Researcher: A methionine on a strand borders a largely helical site on the putative esterase SSO2140 from Saccharolobus solfataricus.

The target sequence is MEDPIKAIEEIFKKADQIFKFLDVKVINLEKGRAVVEIPYKEEFTRRGGVLHGGIIMSAIDITGGLAALTVNDAMDQVTQELKINFLEPMYKGPFTIEGKVLRKGSTVIVVEIEFKDADGKLGAKAIGSWYILRTKVQAK

The starting 93-residue minibinder is MKEIVERVKKMTPEEKDEYAKSQAKEMKENEDDEEFQRKEFSKLAHIVLQAIKEGGSSELLEYLYKAVVELELSIDEFIKSLIRALLDILANQ

A model of the two together, with the target as the first chain:
């Protein structure tokens, strides 16, 4: 039996190369909240077998953007600012990333994001803002 | 909507492919009409996701994505319409 969330996840993997590379699973989407999961993979790690900070940053940006999209009625959005505190080394997958919208303004959506390992250990905490675009952003 | 969803669920793969191409072609013919684009993407997203929720396959969704790419319609608008339709469908359970 097919699931609408899984069907959309497959479209995301075709349309977004970073979403595909991280092998993102969409766990839940609701108004003001997104939860995704990424696996542990050796290619995501630095020496010593822990996740590279850049992988954590990318997963956080994707998840915060998804959460913002659940409340954004406009044409587009872009990440405006993202501050991340890396709290613990992450090496026990799968990893869960949860984004919660703190505020939806007319110009900016503010999202809080947490990155956790399989045991629920908090590996990173972020707050970010997504700028609402009333026109589409396109590459030349 | 309910009638279209039932029809889609009964389509063969070939019929789904032709339906996707036909809908995408109509959208391409109106690509400069932003309200038309938004409304049609929303309608198609609701049809496809409701059909999947009711036990249908994801084949039409795949054919629609392919047609959107081939006709150079907005992939971003399609994806956003899918998220919004999903939220609407889940809220109305």
């Amino acid at each position: 039996m097919e699931d609408p969330i899984k069907a959309i996840e497959e479209i995301f993997k075709k349309a977004d190369q970073i979403f595909k590379f991280l092998d993102v699973k969409v766990i839940n989407l609701e108004k003001g909240r997104a939860v995704v999961e990424i696996p542990y993979k050796e290619e995501f790690t630095r020496r010593g077998g822990v996740l590279h900070g850049g992988i954590i940053m990318s997963a956080i940006d994707i998840t915060g953007g998804l959460a913002a999209l659940t409340v954004n009625d406009a044409m587009d959005q872009v990440t405006q600012e993202l501050k991340i505190n890396f709290l613990e080394p992450m090496y026990k997958g799968p990893f869960t990333i949860e984004g919660k919208v703190l505020r939806k303004g007319s110009t900016v959506i503010v999202v809080e994001i947490e990155f956790k390992d399989a045991d629920g250990k908090l590996g990173a905490k972020a707050i970010g803002s997504w700028y609402i675009l009333r026109t589409k952003v396109q590459a030349k | 909507m309910k009638e279209i969803v039932e029809r889609v669920k009964k389509m063969t793969p070939e019929e789904k492919d032709e339906y996707a191409k036909s809908q995408a072609k109509e959208m391409k013919e109106n690509e400069d009409d932003e309200e038309f684009q938004r409304k049609e993407f929303s309608k198609l997203a609701h049809i496809v996701l409701q059909a999947i929720k009711e036990g249908g396959s994801s084949e039409l969704l795949e054919y629609l994505y392919k047609a959107v790419v081939e006709l150079e319609l907005s992939i971003d608008e399609f994806i956003k319409s899918l998220i919004r339709a999903l939220l609407d469908i889940l809220a109305n359970q």

Modeller: Every structure and outcome here is computed, with nothing measured in a lab.

Researcher: The first trial makes I75L, E77L and R84Q in binder helix 5. I75 grazes target A15, E77 meets that methionine, M75, and R84 hydrogen-bonds to the target's N72 and A74 backbone. Which way, if any, does predicted binding move?

Modeller: Slightly upward, making this the baseline. The leucines rest against target A15 and M75, plausibly suiting those nonpolar side chains, while Q84 bonds to the target's L69 and N72 backbone.

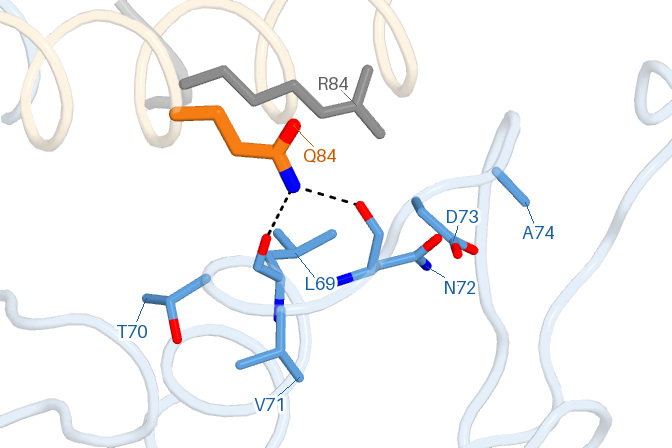
R84Q, with the old side chain gray, the new one orange and target L69 through A74 blue. Only one of the repeated predictions is pictured each time, with dashes for its possible hydrogen bonds; a bond that most other predictions lack is treated as absent in the text.

Researcher: Next come E62Y, L73Y and D76N. E62 grazes target K14, loop residue L73 lacks steady contact, and binder D76 faces the target's own D76. Is the prediction stronger, weaker or unchanged?

Modeller: Weaker. Y62 meets target K14, and N76 replaces charge repulsion with a hydrogen bond, so the new contacts don't explain it.

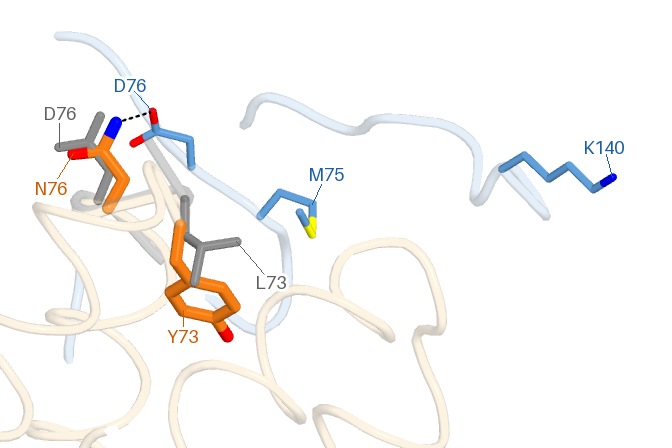
D76N and L73Y with target M75, D76 and K140.

Researcher: Do E31W, L61Y and L87Y weaken or strengthen modelled binding? Loop residue E31 brushes target K136, L61 covers target A7 and I11, and L87 meets target L29, E30 and T70.

Modeller: They weaken it greatly. The binder can't be placed reliably; perhaps the rings are too bulky.

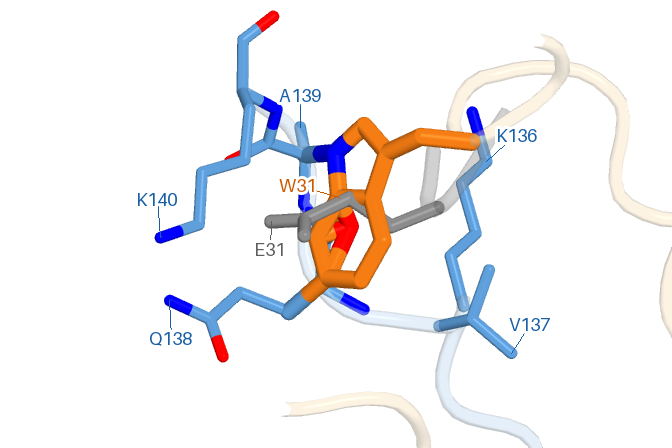
E31W with target K136 through K140.

Researcher: Take R38K, E72G and Q84R. R38, in helix 3, touches target M75, loop residue E72 has no steady partner, and Q84 holds target backbone. Is this a stronger predicted binder?

Modeller: No, it does about as well. K38 keeps that contact, and R84 trades backbone bonds for a salt bridge with target D73, possibly an even exchange.

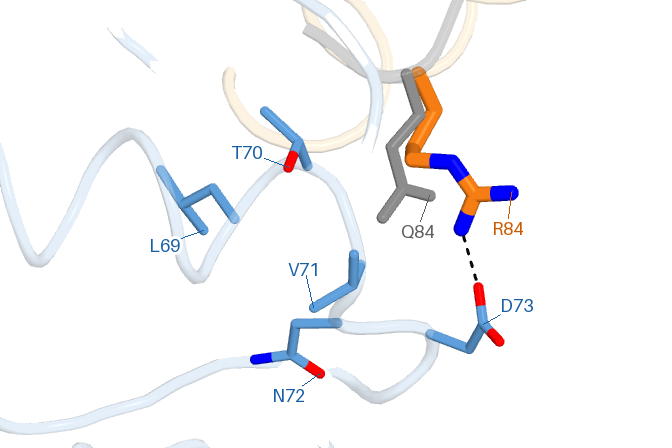
Q84R with target L69 through D73.

Researcher: Now G56F, K80V and I83W. Loop residue G56 lacks steady contact, K80 touches target L69, N72 and A74, and I83 meets target F12, L69 and T70. True or false: predicted binding roughly equals the baseline's?

Modeller: True. W83 reaches target I8, V26 and L66, perhaps offsetting hydrogen bonds lost at binder positions 58 and 80.

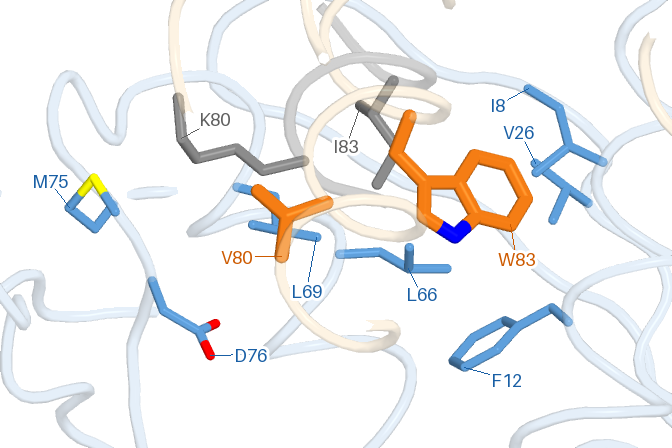
I83W and K80V with target I8, F12, V26, L66 and L69.

Researcher: Where do E34K, L77E, K80R and Q84R move expected binding? E34 and L77 touch target M75, while K80 and Q84 bond to backbone around target N72.

Modeller: It stays put. Packing on target M75 thins, but R80 bonds to target backbone and R84 pairs with target D73, which may compensate.

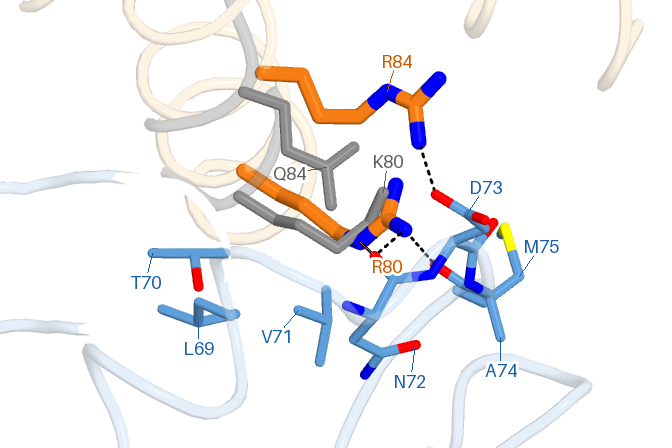
K80R and Q84R with target L69 through M75.

Researcher: Consider E34F, G56V and L82I. E34 touches target M75 and bonds to target K136's backbone, G56 is unengaged, and L82 meets target I8. Which predicted bin: stronger, weaker or unchanged?

Modeller: Weaker, by far. F34 lies against target A74 and M75 without that bond, and I82 still meets target I8. Isoleucine's branching might disturb helix 5, but no mutation is isolated.

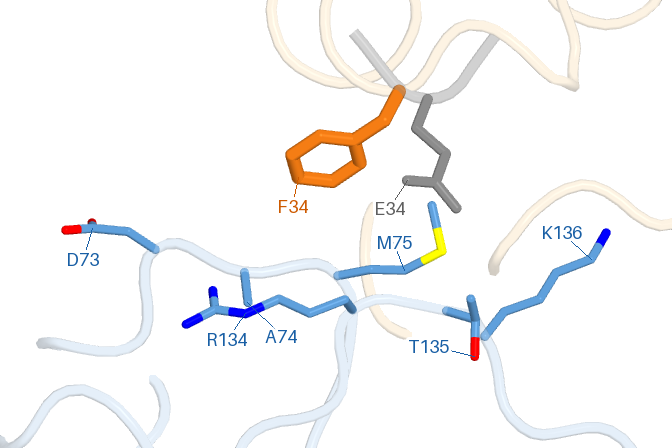
E34F with target A74, M75 and K136.

Researcher: Do I52N, K80A and Q84I strengthen or weaken computed binding? I52, in helix 3, lies along target E2, D3 and P4; the other two hold target backbone.

Modeller: They weaken it sharply. N52 shifts to target M1, and neither A80 nor I84 has a side chain that can hydrogen-bond. Losing packing and polar anchors together probably hurts.

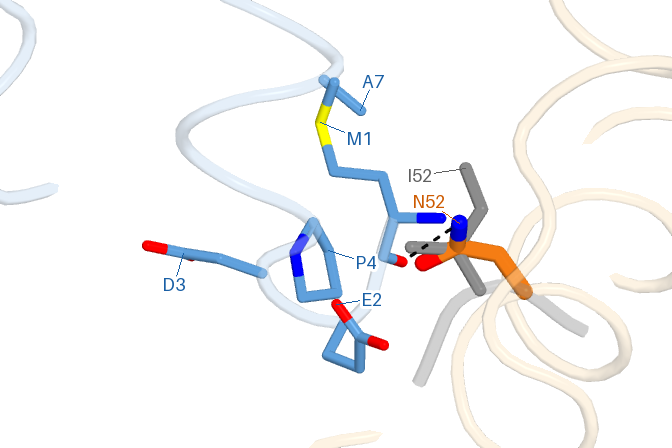
I52N with target M1 through P4.

Researcher: Do L49I, E72G, D76S and L90K give a stronger predicted binder? L49, in helix 3, touches target I8, D76 faces target D76, and E72 and L90 lack steady partners.

Modeller: Yes, stronger, and it becomes the baseline. I49 spans target P4 and I8, S76 hydrogen-bonds to target D76, and K90 bonds to target L29's backbone. Relieved repulsion and added contacts may both contribute.

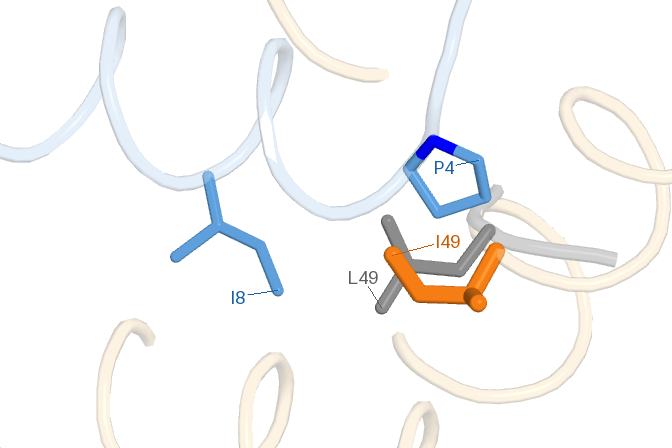
L49I with target P4 and I8.

Researcher: Next, E31Y, S58N and K90V. E31 grazes target K136, loop residue S58 bonds to target E2, and K90 bonds to target L29. I claim modelled binding stays about equal. True?

Modeller: True. N58 and V90 lose those bonds but touch target E2 and P4 respectively, and Y31 bonds to target K136, perhaps balancing things.

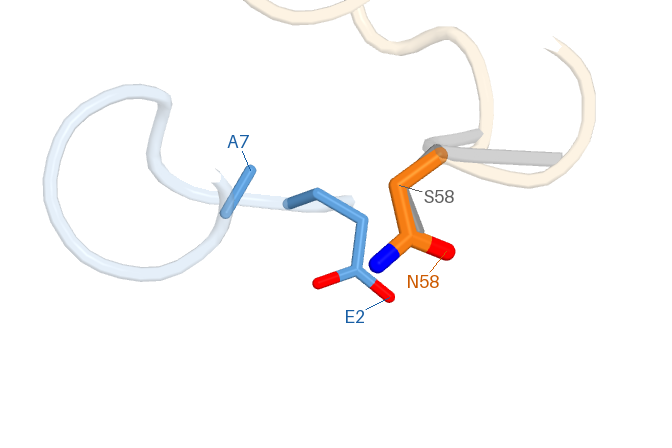
S58N with target E2 and A7.

Researcher: Which way do K80R, Q84R and L87M shift predicted binding? K80 and Q84 hold target backbone; L87 covers target L29, E30 and T70.

Modeller: Neither way. Both arginines pair with target D73 while bonding to backbone, and M87 keeps leucine's partners, suggesting comparable substitutes.

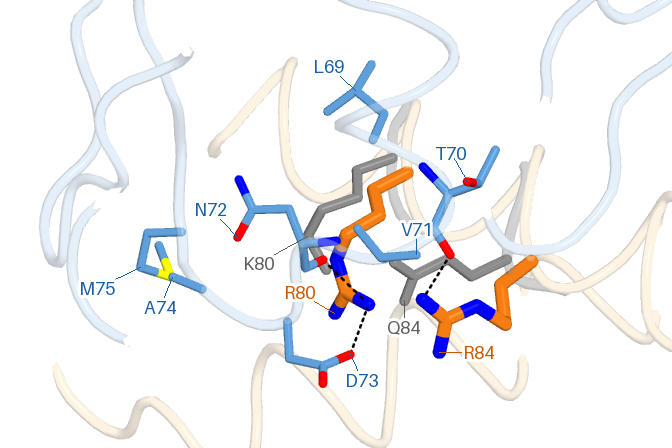
K80R and Q84R with target L69, T70, N72 and D73.

Researcher: Now K53L, G72H and L87Y. K53 brushes target P4, G72 has no steady contact, and L87 sits as before. Sort the prediction: stronger, weaker or unchanged?

Modeller: Weaker. L53 and H72 gain contacts, but Y87 leaves target L29 for target K31. Both variants carrying Y87 fare worse, suggesting a poor fit without proving it.

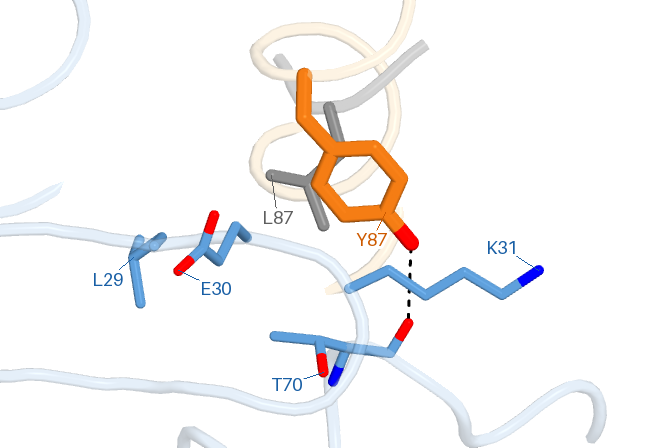
L87Y with target L29, E30, K31 and T70.

Researcher: With R38K, L61A and Q84N, is expected binding stronger? R38 touches target M75, helix 4's L61 covers target A7 and I11, and Q84 holds target backbone.

Modeller: No, about the same. A61 and N84 scarcely reach the target, but K38 bonds to target D73's backbone, possibly making up the difference.

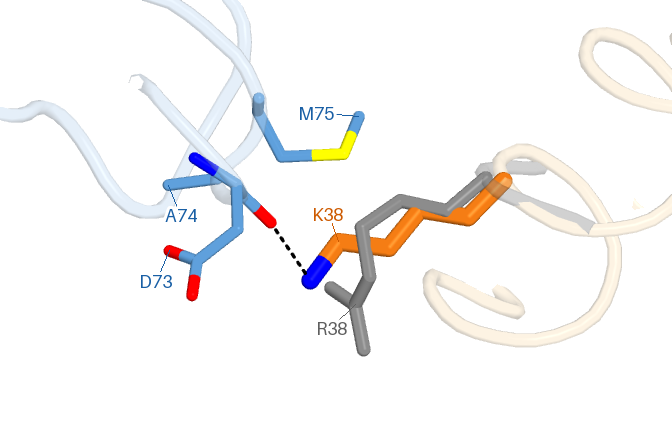
R38K with target D73, A74 and M75.

Researcher: Take L61A, E62D and L86F. L61 sits as before, E62 grazes target K14, and helix 5's L86 meets target P4, I5 and I8. True or false: predicted binding matches the baseline's?

Modeller: False; it improves, and this becomes the baseline. A61 touches target I11, D62 forms a salt bridge with target K14, and F86 adds target L29. Charge pairing and broader packing could both help.

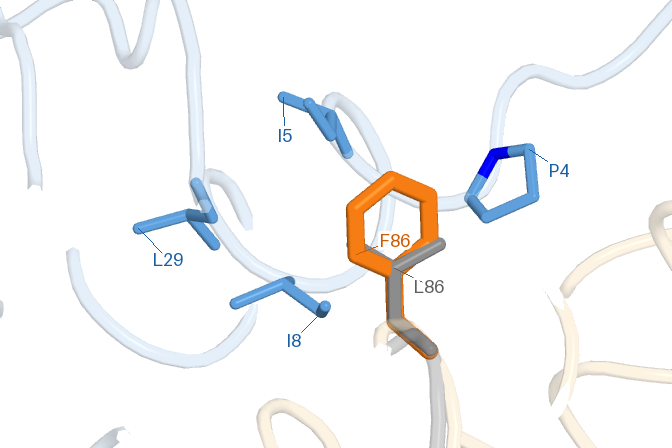
L86F with target P4, I5, I8 and L29.

Researcher: Where do I52Q, S57V, L77E and F86L send modelled binding? I52 covers target E2 through P4, S57 grazes target E2, L77 meets target M75, and F86 sits as just described.

Modeller: Steeply downward. E77 and L86 keep their predecessors' partners, while Q52 bonds to target E2 and loses target D3. Both polar replacements of I52 accompany large drops, hinting that it should stay nonpolar.

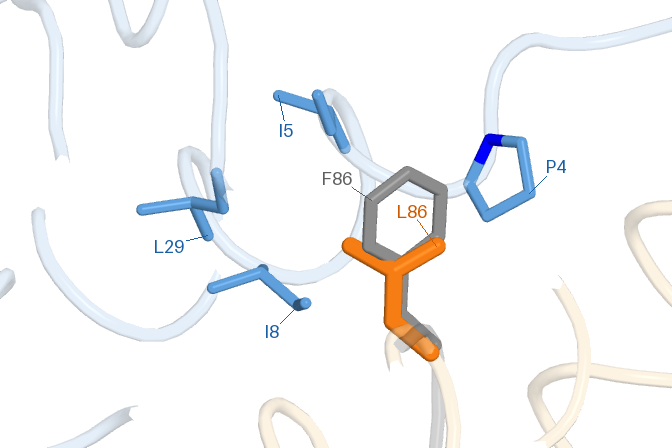
F86L with target P4, I5, I8 and L29.

Researcher: Consider L60F, K80Q and F86L. L60, in helix 4, lacks steady contact, K80 bonds to the target's N72 and A74 backbone, and F86 sits as before. Stronger, weaker or unchanged in the prediction?

Modeller: Unchanged. Q80 keeps those bonds, suggesting charge is dispensable there, and L86 loses target L29 without evident cost in this combination.

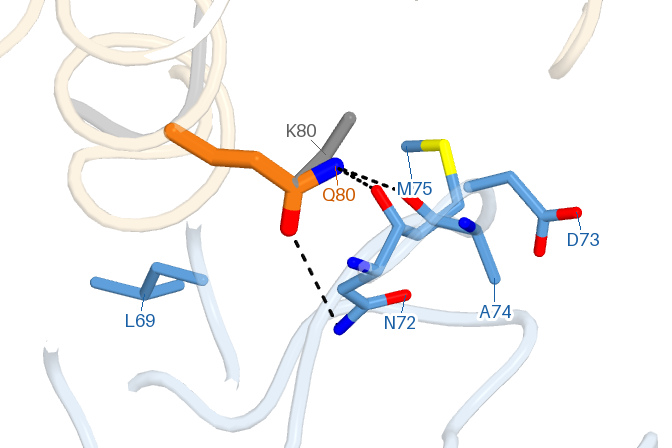
K80Q with target L69, N72 and A74.

Researcher: Which design ranks best overall?

Modeller: The one carrying L49I, L61A, E62D, E72G, I75L, D76S, E77L, R84Q, L86F and L90K, predicted to bind far better than the start.

Its sequence is MKEIVERVKKMTPEEKDEYAKSQAKEMKENEDDEEFQRKEFSKLAHIVIQAIKEGGSSELADYLYKAVVELGLSLSLFIKSLIQAFLDIKANQ

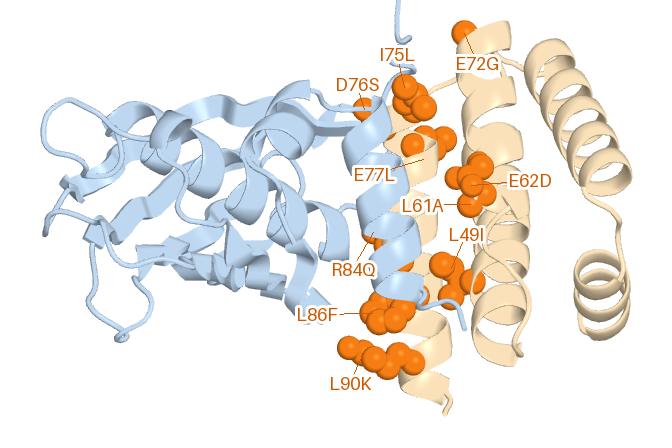
The final complex, with the target pale blue, the binder pale orange and side chains differing from the start as orange spheres.

Researcher: What does this target want from a binder?

Modeller: The predictions favor nonpolar side chains at binder positions 49, 52, 79, 82, 83, 86 and 87, covering target P4, I8, I11, F12, L29 and L69. Binder Y65 lies along the target's first helix, and binder L77 meets target M75.

Around that core, they favor an acid at binder 62 facing target K14, serine opposite target D76, and hydrogen-bond donors at binder 80 and 84, though both positions tolerate substitutions. They disfavor combinations with a polar residue at binder 52 or tyrosine at 87, as well as E34F, G56V and L82I together. Because the mutations come in groups, each single-position preference remains an inference.